# Mutating a minibinder against an archaeal metallophosphoesterase

The target is a metallophosphoesterase from a Candidatus Woesearchaeota archaeon, possibly one domain of it: MIEFKDLGIFVNDTLIISDLHIGYEAYLNRKGILVPRTMFEKQKKKIIALLKSLKPKLVIFNGDIKHEFGIISSQEWNDTYDLIDMVKRVSKLIFIKGNHDKITEVIAKKKDVDVFDKYIIDDVLICHGDFIPDEVDDKKIKNIIIGHEHPAIFLREDAKAEKYKCFLKTKFKCKNLYVLPSFNLANEGTDVTSERLLSPFLKDAKEFEITITQDGELFNFGNVKRDVI

The starting binder has 79 residues: MTERERRRAMRKERRKFRQNQRELRQLLRQLQALLAYFERTGTGEPQYVRFIRETIEYIPRLMVKDTAQYEERMRRLRQ

Folding the sequences together gives this model.
């Protein structure tokens, strides 16, 4: 059974989280956008809570662990090592490759973390979502889990409009397709009702079942149609 | 797969390979410059500097592996 838990998916004793983007707040600061430097500690606290609650046998970091391609700062390097060590203390950890993750692959090698293009657990195929693996055509695969898209939904209440991170559920080749929100706490993501979607899995999608996630609480918003030309 | 589809797939694979090689070369150059700075100034945390040095040695092996995987994918597409 595929369960949504905070910003992750839990299935077959496996916790899957996506698109951490370590270094995003530093990137924004360099662009002149002043944001609090607490994102990593909040990410870490959320992951600790998930590990304590779920006690997974396997943790998967699904794509885009580092925000930018290129040089990793000393602080980003320390944060990544700390996170890997923290998870490995209590669970097996693997990475699934994302966009612009070359330095992260090197870190994984040095920390004895296996890196895959995709991963299969029973009838569930997990991949980042920037390409479609051949395995989607395997009859044994009934469920597909991706990240990459950073789904959010834009809601208006009174005079205020806010984006909320969300999970998407839809169909791809007659299989269930689940899209994780990003674990990037400095950015809510892409409004899936109106913005252009990146993933080849989603290019023809016209309708999603949306579950909003906020502060550890889940709300099934229901089905929403895309209105993008 | 049609001949048209095969040719398109091969062009896509070649473009992806060339981009990946450019990115790895760029990363290598950036790390070499950073290491030279640390060695010239005597600055940088020792463990971080060691990571940089080791990564500089590792990237060429990644580039070779990437080339081999690319050549295998292209061979399969030509069939």
């Amino acid at each position: 059974m595929i369960e949504f838990k905070d910003l992750g998916i839990f299935v077959n004793d496996t916790l899957i989280i996506s698109d951490l983007h370590i270094g995003y707040e530093a990137y924004l600061n360099r662009k002149g956008i002043l944001v609090p430097r607490t994102m990593f500690e909040k990410q870490k606290k959320k992951i600790i809570a998930l590990l304590k609650s779920l006690k997974p046998k396997l943790v998967i970091f699904n794509g885009d662990i580092k925000h930018e391609f290129g040089i990793i700062s000393s602080q980003e390097w320390n944060d990544t090592y700390d996170l890997i060590d923290m998870v490995k203390r209590v669970s097996k950890l693997i990475f699934i490759k994302g966009n612009h993750d070359k330095i992260t692959e090197v870190i994984a090698k040095k920390k004895d973390v296996d890196v895959f293009d995709k991963y299969i657990i029973d009838d569930v195929l997990i991949c980042h979502g920037d390409f479609i693996p051949d395995e989607v055509d395997d009859k044994k695969i009934k469920n597909i889990i991706i990240g990459h898209e950073h789904p959010a939904i834009f809601l208006r209440e009174d005079a205020k409009a806010e984006k909320y991170k969300c999970f998407l559920k839809t169909k791809f080749k007659c299989k269930n397709l689940y899209v994780l929100p990003s674990f990037n706490l400095a950015n809510e993501g892409t409004d899936v009702t109106s913005e252009r979607l990146l993933s080849p899995f989603l290019k023809d999608a016209k309708e999603f079942e949306i579950t909003i996630t906020q502060d550890g609480e889940l709300f099934n918003f229901g089905n929403v149609k895309r209105d993008v030309i | 797969m049609t001949e048209r589809e095969r040719r398109r797939a091969m062009r896509k694979e070649r473009r992806k390979f060339r981009q990946n090689q450019r990115e790895l070369r760029q990363l290598l150059r950036q790390l070499q410059a950073l290491l030279a700075y640390f060695e010239r100034t005597g600055t940088g945390e020792p463990q971080y500097v060691r990571f940089i040095r080791e990564t500089i040695e590792y990237i060429p092996r990644l580039m070779v592996k990437d080339t081999a995987q690319y050549e295998e994918r292209m061979r399969r597409l030509r069939q």

The site centers on two helical stretches of the target, one carrying S74, W77 and N78, the other running from K102 to K110, beside the loop containing I72. The binder meets it with two helices and their connecting loop.

All structures and outcomes here are computed predictions, not measurements. Each variant is made from, and compared with, the best design so far, called the template.

## E54R

Binder E54, on helix 2, forms a salt bridge with target K110. What happens when its charge is reversed?

The variant is predicted to bind far worse, and no reliable pose emerges. Arginine probably replaces attraction to the lysine with repulsion.

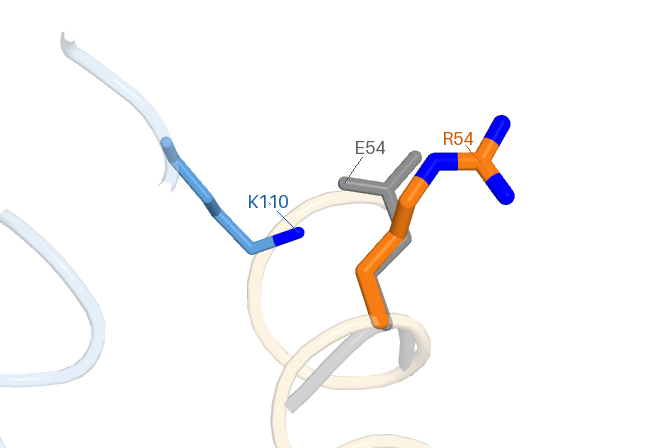
E54R overlaid on the earlier pose near target K110, with the old side chain gray, the new one orange and target residues blue. Throughout, dashed lines are the polar contacts of just the one model drawn; the discussion ignores those that don't recur across predictions.

## E54G

What if glycine removes the binder side chain that pairs with target K110?

This too is a far poorer predicted binder, with no dependable placement. Losing the salt bridge may be enough, although glycine also tends to destabilize helices.

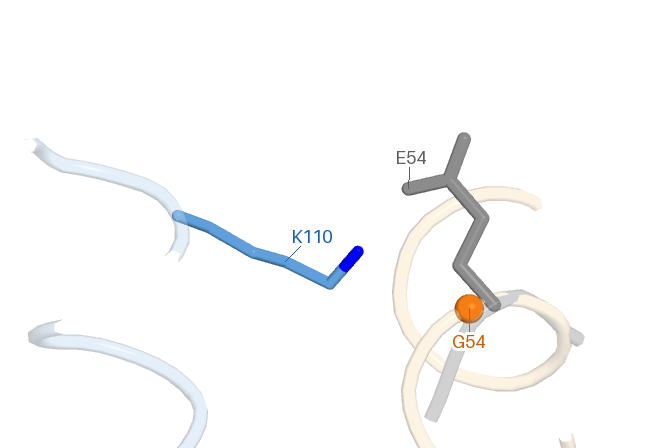
E54G superimposed on the earlier pose, with target K110.

## Y48N

Binder Y48, on helix 2, hydrogen-bonds to the backbone of target I72 and rests against S73, S74 and W77. How does a small amide compare?

The calculation rates the two about equally, so the template stays. N48 keeps the backbone bond and adds one to W77. The pose shifts: binder K12 and E23 form salt bridges with target D134 and K102, while contacts with target G70, I71 and I103 are lost. Gains and losses may cancel.

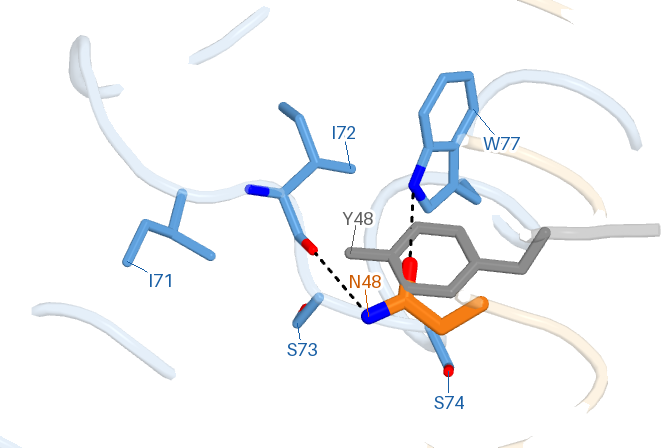
Y48N with target I71, I72, S73, S74 and W77.

## Y48Q

Can the longer amide, glutamine, stand in for that tyrosine at target I72, S73, S74 and W77?

The modelled interface improves, and Y48Q becomes the template. Q48 retains the I72 backbone bond and lies against S74. The pose shifts, with the same gains and losses elsewhere as for asparagine. Glutamine's reach may suit the new arrangement, but the contacts do not clearly explain its advantage.

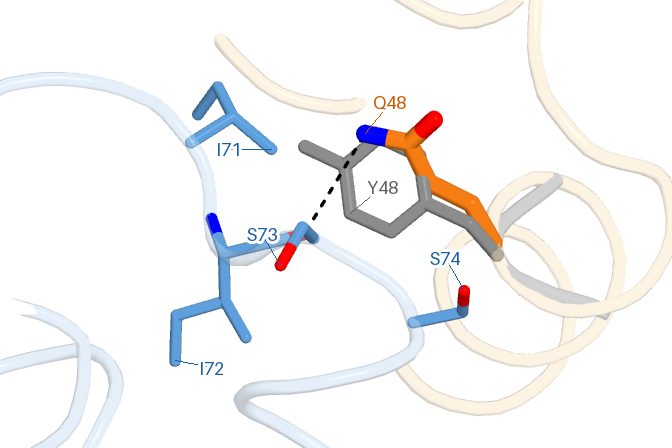
Y48Q, with the old binder overlaid on the new pose, near target I71, I72, S73 and S74.

## E45P

In the binder's loop, E45 now hydrogen-bonds to target S74. What does proline do here?

Predicted binding is essentially unchanged, and the mutation is not kept. P45 only grazes S74, suggesting that the bond is dispensable or that a stiffer loop compensates.

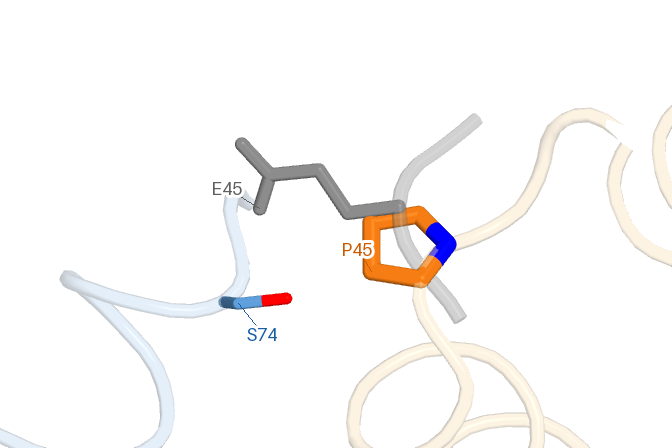
E45P beside target S74.

## E54Q

Glutamine has nearly glutamate's shape, without its charge. Can it replace binder E54 in the pairing with target K110?

The calculation strongly disfavors it and finds no trustworthy pose. Since glutamine is comfortable in helices, the simplest explanation for all three substitutions is the loss of negative charge.

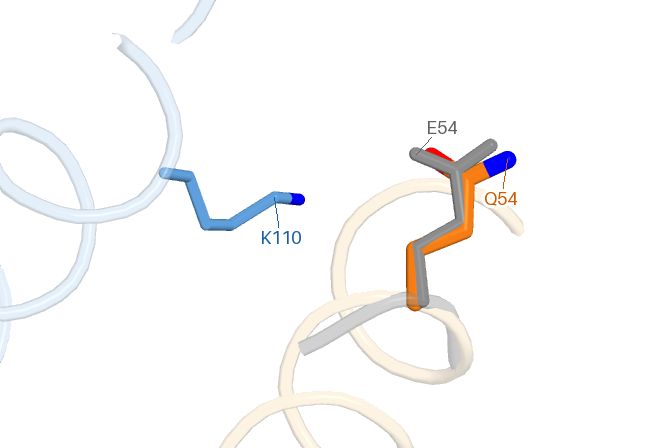
E54Q laid over the earlier pose, with target K110.

## Y58W

Binder Y58, on helix 2, lies against target V106 and K110. How does a larger aromatic fare?

It is predicted to bind worse. W58 keeps K110 but loses V106, and binder L34 parts from target I71. The bulkier indole may fit this surface less snugly.

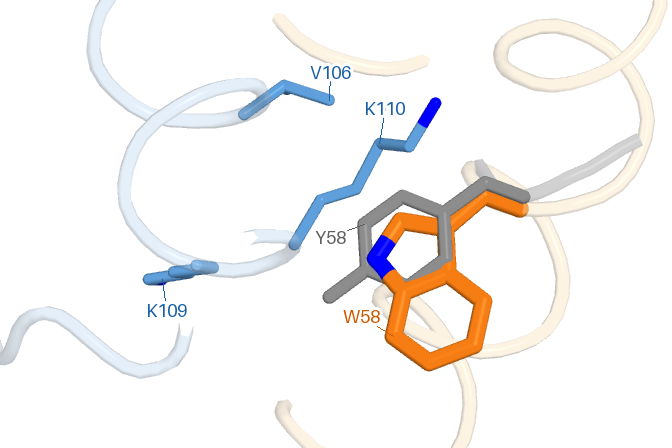
Y58W with target V106, K109 and K110.

## L27G+F51R

Binder L27, on helix 1, covers target K102, I103 and V106, while F51, on helix 2, meets target W77 and Y81. What follows from changing both?

The modelled interface deteriorates. G27 scarcely reaches I103. R51 keeps both aromatic contacts, hydrogen-bonds to target N78 and forms a salt bridge with target D82. The pose shifts, adding packing elsewhere but breaking the binder's links to target D134 and S74. This variant alone cannot separate the two mutations.

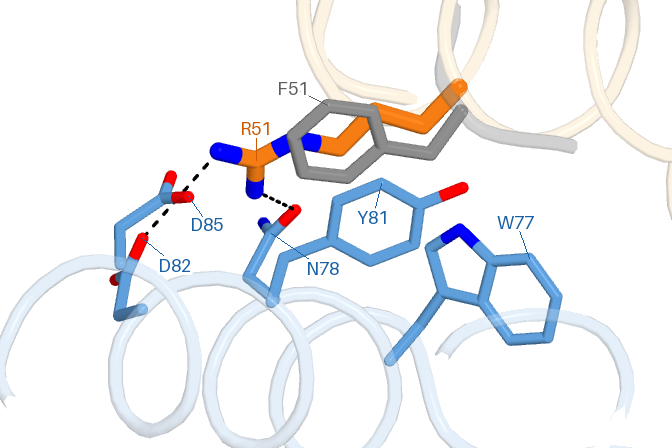
F51R, with the old binder overlaid on the new pose, near target W77, N78, Y81, D82 and D85.

## Q47S

Binder Q47, early in helix 2, hydrogen-bonds to target N78. What does shortening it to serine do?

The result is a poorer predicted binder. S47 merely brushes target S74, probably being too short to reach N78, and binder L34 loses contact with target I71.

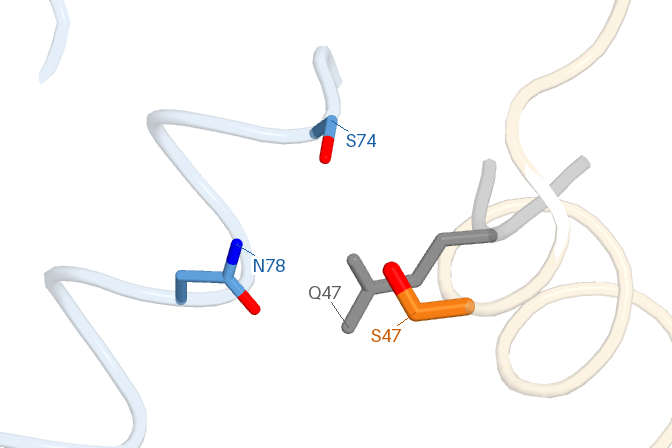
Q47S with target S74 and N78.

## F51R

What happens if binder F51, against target W77 and Y81, becomes arginine while L27 stays?

The calculation favors this variant, and the template becomes Y48Q+F51R. R51 still lies along both rings and adds a hydrogen bond to target N78. Arginine's long chain and flat, charged tip plausibly suit this mixed aromatic and polar surface. The earlier pair's setback now points to L27G, which strips away hydrophobic packing.

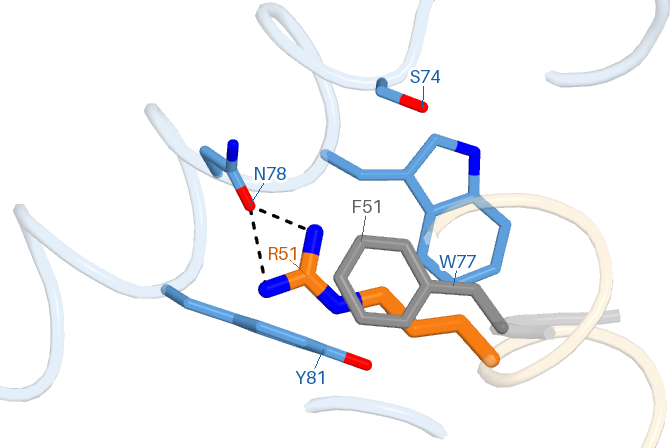
F51R with target S74, W77, N78 and Y81.

## T55F

Binder T55, on helix 2, makes only glancing contact with target W77, I103, V106 and K110. Does phenylalanine change the prediction?

Hardly: the variant is about level with the template, which stays. F55 settles against all those residues and target I107, and binder L62 reaches V106. The contacts do not explain why this extra packing brings no gain.

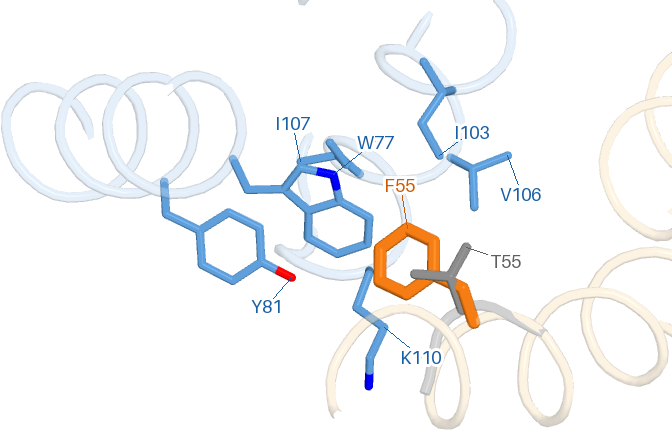
T55F among target W77, Y81, I103, V106, I107 and K110.

## Q47H

In this template, binder Q47 only skims target S74 and N78. How does histidine fare there?

The variant is disfavored by the calculation. H47 makes no persistent target contact. As with serine, glutamine's flexible reach may be missed, though such faint contacts are a weak explanation.

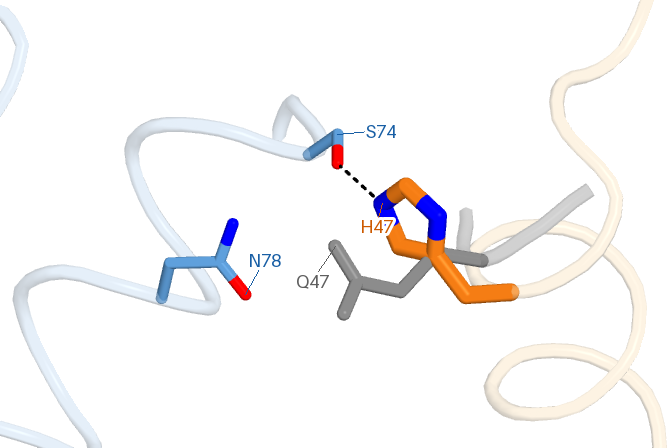
Q47H near target S74 and N78.

## L31Y+R51L

Binder L31, on helix 1, has no steady target contact, while R51 lies on target W77 and Y81 and bonds to N78. What do tyrosine and leucine do in their places?

Together they are predicted to bind far worse, leaving no credible pose. Tyrosine might crowd the binder's helices, and leucine cannot make side-chain hydrogen bonds, but neither effect is isolated.

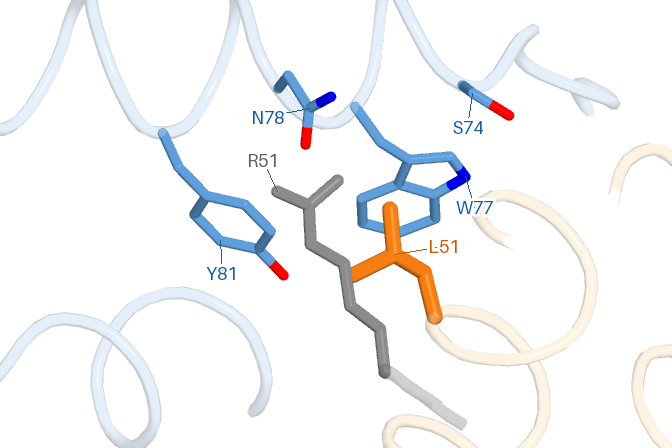
R51L with target S74, W77, N78 and Y81.

## R51N

Can asparagine replace binder R51 at target W77, Y81 and N78?

The modelled interface holds roughly steady, and the template keeps arginine. N51 retains only W77, while binder Y58 gains a hydrogen bond to the backbone of target K109. That may compensate, and arginine's charge and N78 bond both appear replaceable.

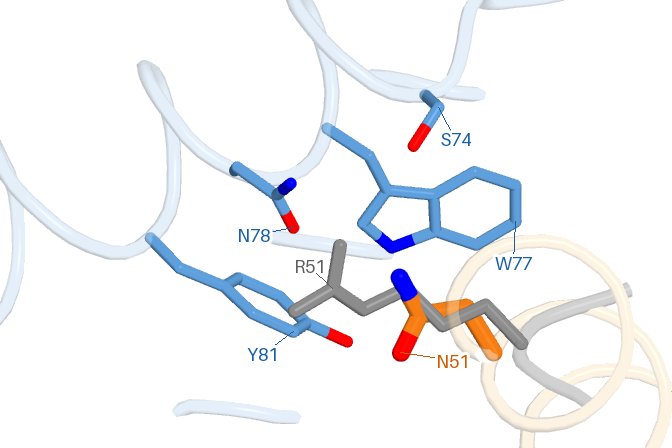
R51N with target S74, W77, N78 and Y81.

## N20I+L62I

Binder N20, on helix 1, hydrogen-bonds to target K102, and L62, on helix 2, rests on target K109. What if both become isoleucine?

Predicted binding is far worse, with no reliable pose. I20 cannot make the side-chain bond, and isoleucine's branching near the backbone suits helices less well than leucine's shape. Either mutation, or both, could be responsible.

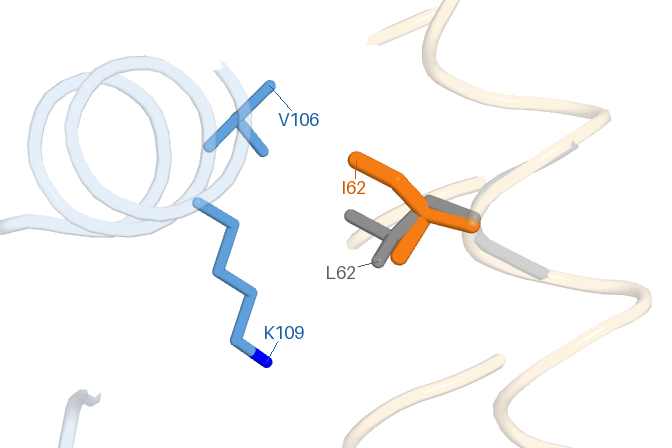
L62I overlaid on the earlier pose, with target V106 and K109.

## Q48Y+T55F

Binder Q48 bonds to the backbone of target I72, and T55 lightly touches target W77, I103, V106 and K110. What happens with aromatics at both positions?

The pair is predicted to bind better and becomes the template. Y48 keeps the backbone bond and regains S73, S74 and W77. F55 nestles among target W77, Y81, I103, V106, I107 and K110. Binder Y58 also bonds to the backbone of K110, and L62 reaches V106.

T55F alone made little difference, and tyrosine at 48 previously trailed glutamine, so the rings may cooperate around W77. However, Q48Y is not tested alone on this template.

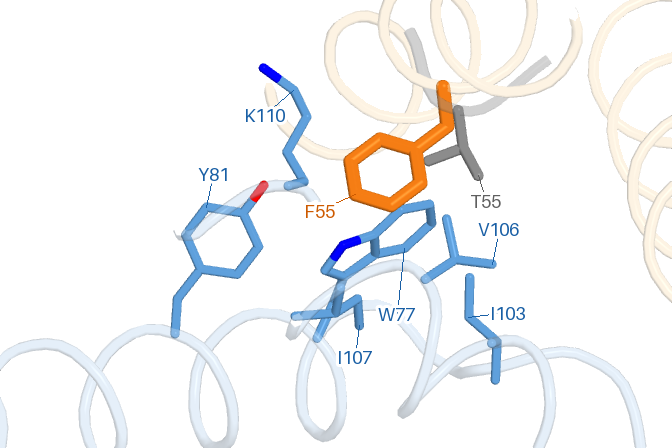
T55F with target W77, Y81, I103, V106, I107 and K110.

## L34A+R51F

Binder L34, on helix 1, just grazes target I71, while R51 meets target W77, Y81 and N78. How do alanine and phenylalanine compare?

The modelled interface deteriorates sharply. A34 has no lasting target contact, F51 keeps only W77, and binder K16 loses its salt bridge to target D117. The drop could reflect lost polar contacts, weaker packing within the binder, or both.

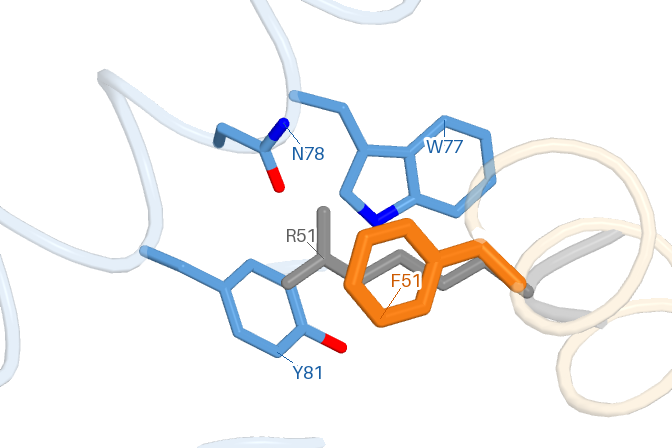
R51F with target W77, N78 and Y81.

## What this target wants from a binder

The best design is the starting sequence with F51R+T55F, position 48 having returned to tyrosine: MTERERRRAMRKERRKFRQNQRELRQLLRQLQALLAYFERTGTGEPQYVRRIREFIEYIPRLMVKDTAQYEERMRRLRQ

It is predicted to bind far better than the start, with a confidently modelled interface.

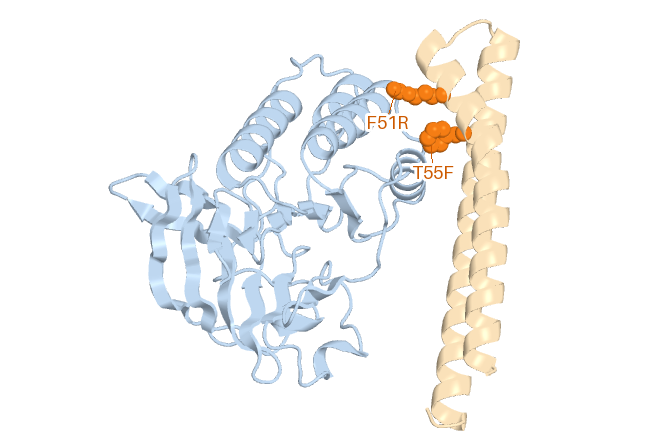
The final complex, with the target pale blue, the binder pale orange and side chains that differ from the start as orange spheres.

The predictions most clearly favor a negative charge at binder position 54, facing target K110. At the center, they favor F55 together with Y48 around target W77, with Y48 also bonding to the I72 backbone. Binder L27 and Y58 extend the packing over target V106. Position 51 appears to prefer a polar residue that can lie against W77, whether arginine or asparagine, and position 47 does best with glutamine among the residues tried.

Around this core, binder N20 and E23 engage target K102, R8 and K12 pair with target D134, and K16 pairs with target D117, though none is tested alone. Loop position 45 tolerates proline.

The predictions argue against removing the charge at 54, placing glycine at 27, enlarging Y58 to tryptophan, or putting serine or histidine at 47. They also strongly disfavor L31Y+R51L, N20I+L62I and L34A+R51F, where the individual effects remain unresolved.